# Designing a minibinder for ribosomal protein uL23

Our target is uL23, a protein of the large ribosomal subunit.

Here is its sequence: MKSKEVIIEPILTEKTNDLREKNQFVFRVDARANKIEVIQAVQSIFNVTPIGCNIINVKGKPRRVRYQVGRTPSWKKAIVTLKSGDSIPLFEGV

The site combines a hydrophobic surface, including Pro10, Leu12, Ile45, Phe46 and Leu90, with a polar edge bearing Lys2, Lys4 and Ser44.

We start from this 65-residue minibinder with two helices: DEDRLSEEELIVAQFHLYTAIKLIEESGGNLSRSDRRYVRRAIRRFRRVSRRYLRRRARRLRLQQ

Predicted starting complex, target first:
Amino acid sequence: MKSKEVIIEPILTEKTNDLREKNQFVFRVDARANKIEVIQAVQSIFNVTPIGCNIINVKGKPRRVRYQVGRTPSWKKAIVTLKSGDSIPLFEGV
Amino acid sequence: DEDRLSEEELIVAQFHLYTAIKLIEESGGNLSRSDRRYVRRAIRRFRRVSRRYLRRRARRLRLQQ
Repeated sequence: MKSKEVIIEPILTEKTNDLREKNQFVFRVDARANKIEVIQAVQSIFNVTPIGCNIINVKGKPRRVRYQVGRTPSWKKAIVTLKSGDSIPLFEGV
Repeated sequence: DEDRLSEEELIVAQFHLYTAIKLIEESGGNLSRSDRRYVRRAIRRFRRVSRRYLRRRARRLRLQQ
């Protein structure tokens, strides 16, 4: 799976901002992605070597459609930990 | 919170632009059709979002005067 297909976007909330101070970076990733693919994608895109990665499965939410109940697609949250001294340039200007 | 959301949109747009640059570098300029579409979308998104961010910031500075 290509890196652009593995990592969908960074997750930016007050909580994830706090995690970045601890060298922990949170991304939305493809539901098919595993830990190894996420680590490799981060290495490829940002030229860093993660020391850890936690995957959290997020179930889709019930959505209202007229006369029927559906569900948004499930997705994965990845919390990637970098060693001290490594950074992701994307967040340095924030 | 509109300013925070605008900054978040800019960061997401920058992420896609950074990914697009990496695709170009790794391909040596020989992008697949799918990758070319991704690059074009990333560039358009970044231009749109950055212009919107700068307009909002400029308006905000005028209102503070």

Every structure and binding outcome here is computed, not measured. We build each variant on the best design so far, the reference, and compare it with that design. Changes are always in the binder.

## Around the target's Ser44

We begin with isoleucine 11 to asparagine, glutamate 26 to leucine and aspartate 35 to proline. This variant is predicted to bind more loosely than the reference, and it cannot be placed reliably. The original residues supply a hydrophobic contact, a hydrogen bond to target Ser44 and salt bridges to the target's lysines, respectively. Losing any could matter, and proline may also disturb the second helix.

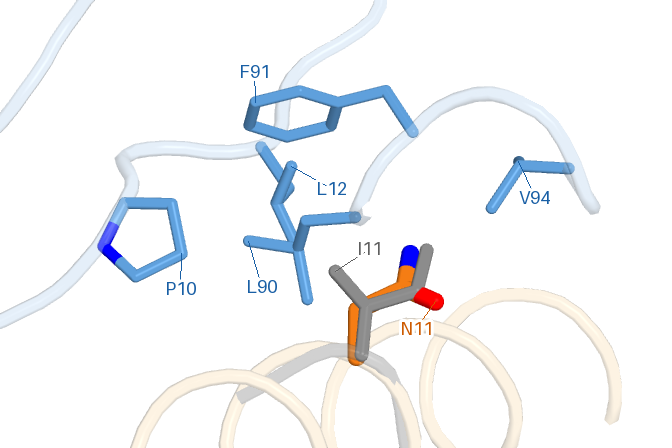
Isoleucine 11 to asparagine, overlaid on the earlier pose, with the old side chain gray, the new orange, and target Leu12, Leu90 and neighbors blue. Throughout, dashed lines are the polar contacts of just the one model drawn; the text follows the consensus of the predictions, so the two can differ.

If glutamate 26 to serine is introduced alone, predicted binding stays about the same. The hydrogen bond to target Ser44 disappears, so it seems to contribute little.

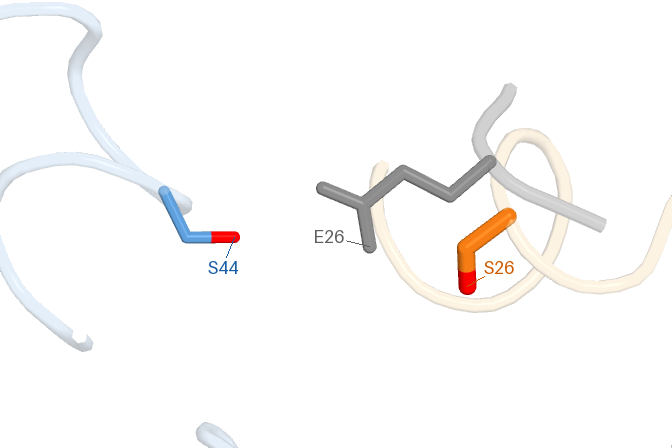
Glutamate 26 to serine, beside target Ser44.

With glutamine 14 to leucine and glutamate 26 to glutamine, the modelled grip neither tightens nor loosens. Glutamine keeps the bond to target Ser44, and leucine settles against target Leu90, previously only grazed. Meanwhile, target Val94 trades binder Ile11 for binder Leu10.

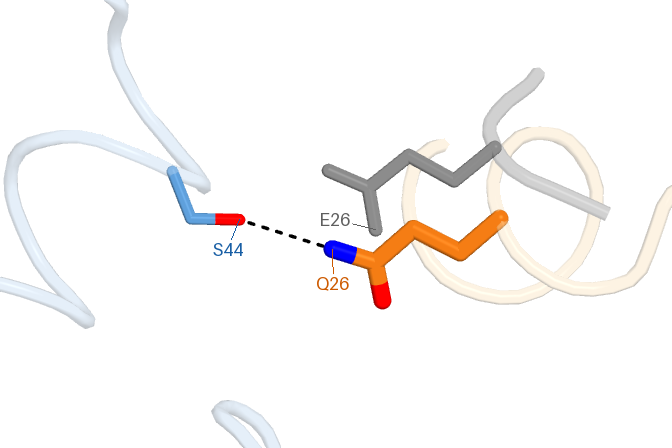
Glutamate 26 to glutamine, beside target Ser44.

Now we change lysine 22 to arginine and glutamate 26 to proline. The prediction is no net effect. Arginine keeps the contact with target Ile45 and hydrogen-bonds to the backbone of target Ser44, while position 26 lets go. Our starting design remains the reference.

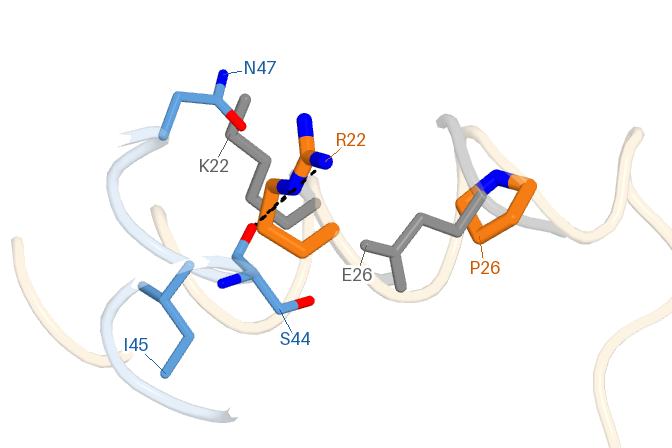
Lysine 22 to arginine and glutamate 26 to proline, near target Ser44, Ile45 and Asn47.

## The target's lysines and hydrophobic surface

The variant bearing isoleucine 11 to phenylalanine, serine 34 to aspartate and aspartate 35 to tyrosine is predicted to stick far worse. Without a dependable pose, we can only infer why: phenylalanine may crowd the target's Leu12 and Leu90, and tyrosine lacks the charge that pairs with its lysines.

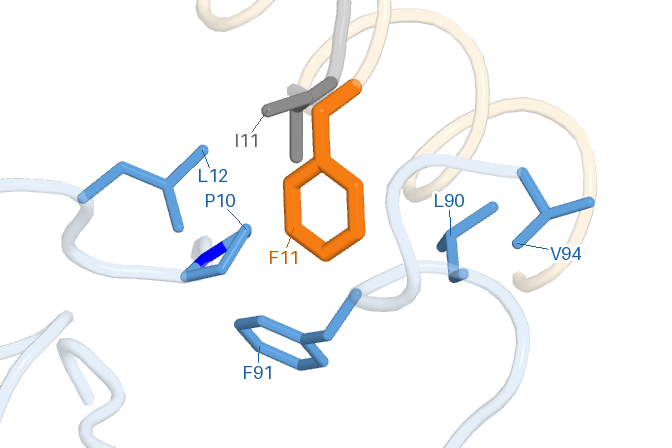
Isoleucine 11 to phenylalanine, among target Leu12, Leu90, Phe91 and Val94.

Next come histidine 16 to glutamate and aspartate 35 to glutamate. Computed binding is far looser, again with an uncertain pose. The longer acid at 35 may fit the target's lysines poorly, or a charge may be unwelcome where histidine brushes target Ile8. We cannot separate the two.

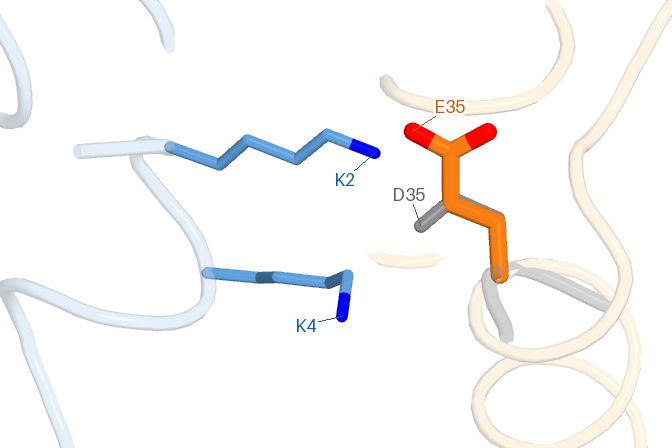
Aspartate 35 to glutamate, overlaid on the earlier pose beside target Lys2 and Lys4.

If we introduce glutamate 8 to tyrosine and tyrosine 18 to glutamate, binding is expected to weaken. No reliable structure emerges. In the reference, position 8 touches target Leu12, and position 18 rests on target Ile45 and Phe46, plausibly poor company for a charge.

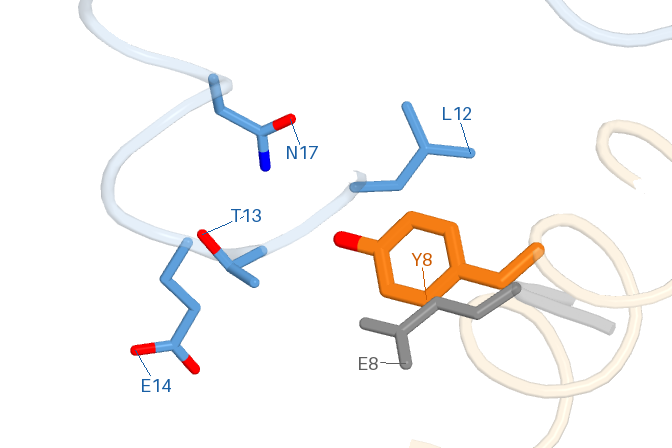
Glutamate 8 to tyrosine, near target Leu12, Thr13, Glu14 and Asn17.

With glutamate 8 to asparagine and tyrosine 18 to isoleucine, the predicted grip tightens greatly. Asparagine still touches target Leu12, while position 18 leaves target Ile45 and Phe46 for Leu90. Its neighbors gain too: binder Gln14 meets target Leu90, binder Phe15 reaches target Ile45, and binder Lys22 bonds to the backbone of target Ser44. Perhaps removing the bulky ring lets the helix seat better, though neither change is tested alone. We carry both forward.

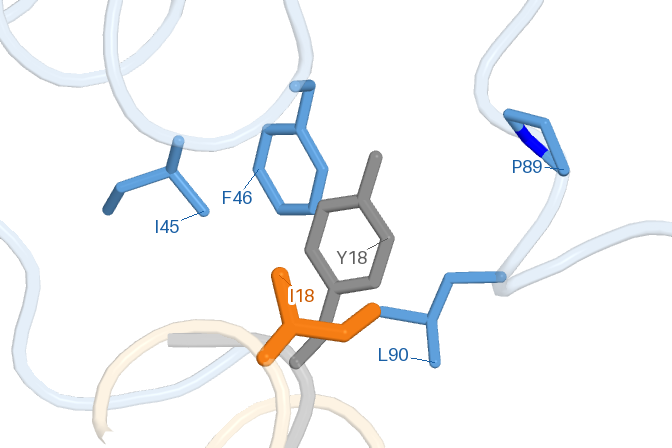
Tyrosine 18 to isoleucine, with target Ile45, Phe46, Pro89 and Leu90.

We then change valine 12 to isoleucine and serine 32 to aspartate. What follows is stronger predicted binding. Both old residues only skim the target. The larger isoleucine now lies against target Pro10 and Leu12, aspartate forms a salt bridge with target Lys2, and binder Ser34 gains a hydrogen bond to target Lys4. Packing and charge pairing may both help, and this becomes the reference.

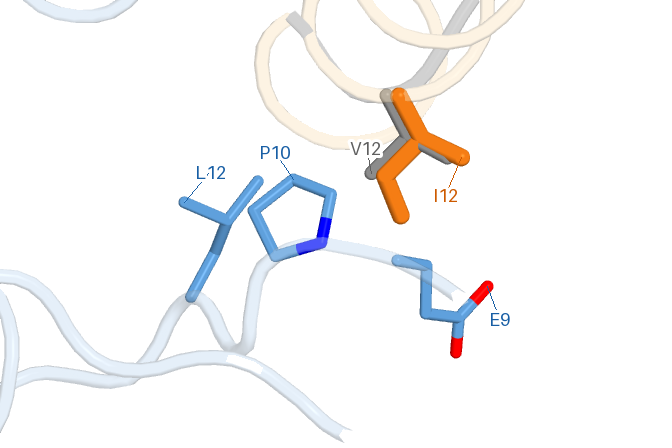
Valine 12 to isoleucine, beside target Glu9, Pro10 and Leu12.

## Along the binder's first helix

The variant bearing lysine 22 to arginine is modelled to stick about as well as the reference. Arginine keeps the backbone bond to target Ser44 and swaps a bond to target Asn47 for one to the backbone of target Ile45. It looks like an even trade, and lysine stays.

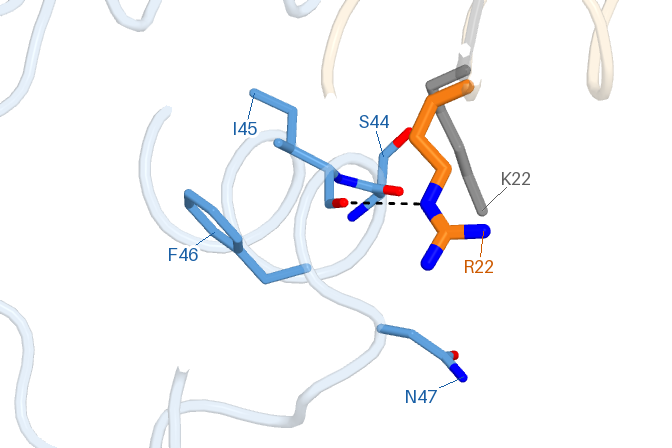
Lysine 22 to arginine, near target Ser44, Ile45 and Asn47.

Consider isoleucine 12 to phenylalanine with isoleucine 18 to lysine. Predicted binding is far looser, with no trustworthy pose. The ring may be too large against target Pro10 and Leu12, and lysine brings a charge to a position facing target Leu90.

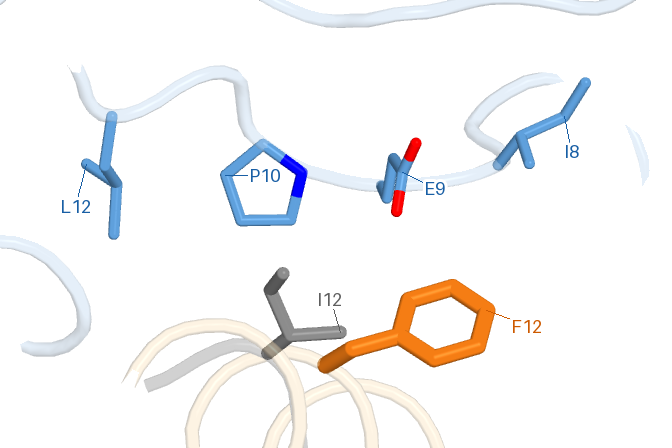
Isoleucine 12 to phenylalanine, near target Ile8, Glu9, Pro10 and Leu12.

If we introduce glutamine 14 to methionine, threonine 19 to valine and leucine 23 to isoleucine, computed binding improves. Position 14 stays on target Leu90, now with a nonpolar side chain, and positions 19 and 23 stay on target Lys4. Valine, with a methyl in place of threonine's hydroxyl, also reaches target Ile45. A better hydrophobic match is a reasonable inference, and we keep all three.

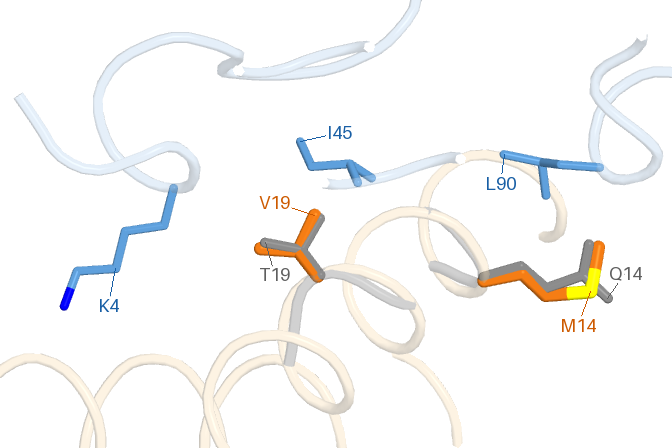
Threonine 19 to valine and glutamine 14 to methionine, with target Lys4, Ile45 and Leu90.

With valine 19 to phenylalanine and glutamate 26 to serine, the modelled grip loosens sharply. The ring adds contacts with target Ser3 and Ile7, but position 26 loses its bond to target Ser44, and binder Lys22 its bond to target Asn47. Since serine alone is neutral in the starting design, suspicion falls on the ring's bulk. Touching more of the target need not mean fitting it better.

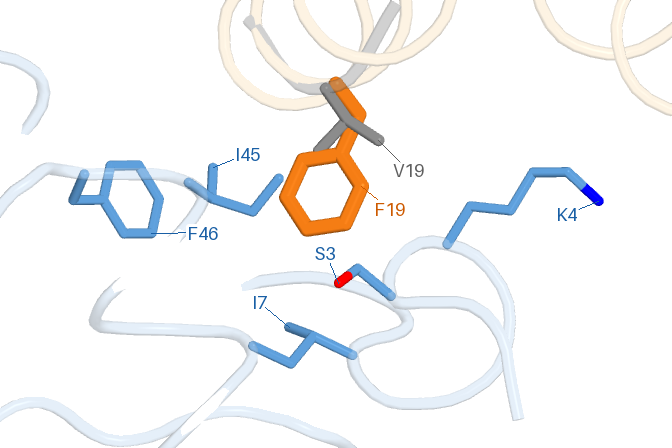
Valine 19 to phenylalanine, among target Ser3, Lys4, Ile7 and Ile45.

## The rim of the interface

We change tyrosine 53 to isoleucine, and the prediction is no net effect. Only a glancing contact with target Val94 is lost. The reference stands.

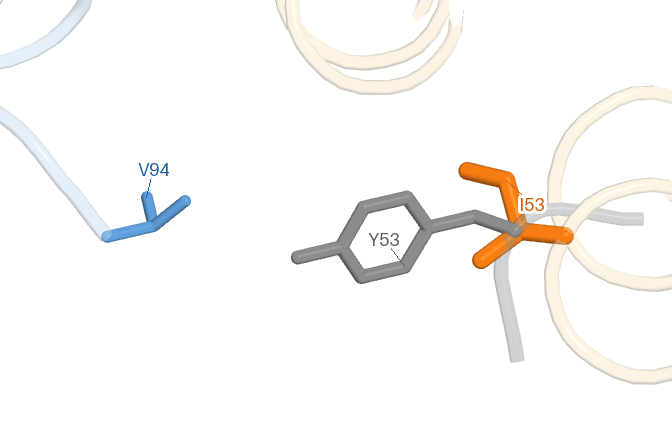
Tyrosine 53 to isoleucine, near target Val94.

The variant bearing methionine 14 to tyrosine, isoleucine 23 to glutamine and aspartate 32 to glutamate is predicted to stick worse. Each position keeps its target partner, Leu90, Lys4 and Lys2 respectively, but binder Ser34 loses its bond to target Lys4. That loss, or the added polarity at 14 and 23, may be responsible.

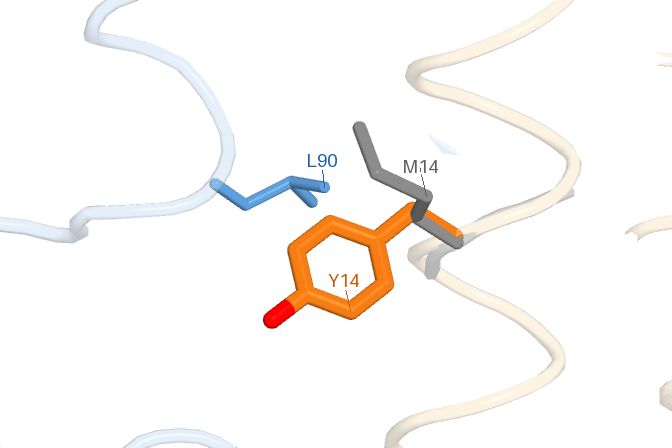
Methionine 14 to tyrosine, beside target Leu90.

Now take aspartate 3 to leucine. Predicted binding is tighter than the reference's, so we keep it. Neither side chain touches the target consistently, and binder Asn8 even loses a hydrogen bond to the backbone of target Leu12. The contacts do not explain this gain.

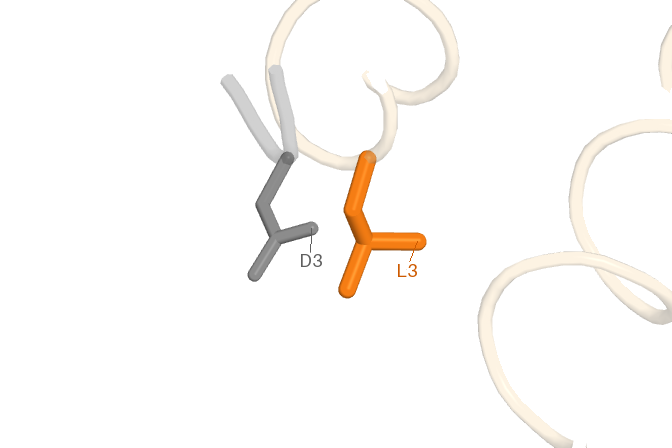
Aspartate 3 to leucine, with no target residue close enough to draw.

## The whole interface

The best design carries Leu3, Asn8, Ile12, Met14, Ile18, Val19, Ile23 and Asp32. Its interface is modelled with confidence, and its predicted binding is far better than at the start.

Here is its sequence: DELRLSENELIIAMFHLIVAIKIIEESGGNLDRSDRRYVRRAIRRFRRVSRRYLRRRARRLRLQQ

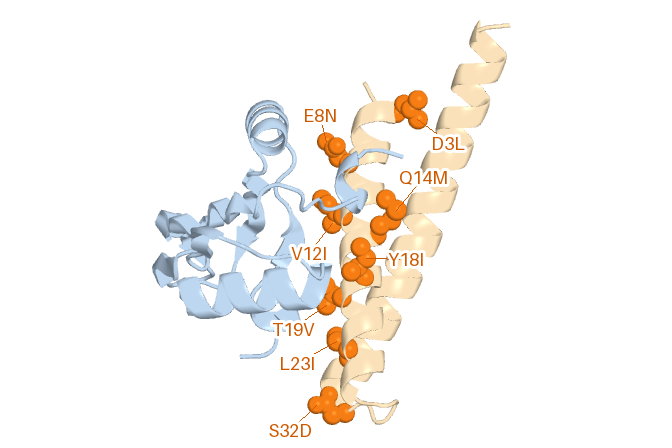
The final complex, with the target pale blue, the binder pale orange and side chains that differ from the start as orange spheres.

So what does uL23 want? The predictions favor a hydrophobic stripe on the binder's first helix. Binder Ile11 and Ile12 cover target Leu12, binder Met14 and Ile18 meet target Leu90, and binder Val19 and Ile23 lie along target Lys4. Binder Phe15, never varied, sits in the middle. They also favor aspartates at binder positions 32 and 35 facing the target's lysines, supported by binder Ser34. Leucine at 3 is favored for reasons we cannot see.

Binder position 22 accepts lysine or arginine, and 26 and 53 appear tolerant. The predictions discourage aromatic rings at 11, 12 and 19, a charge at 18, and replacing binder Asp35, although each of those warnings comes from variants carrying more than one change.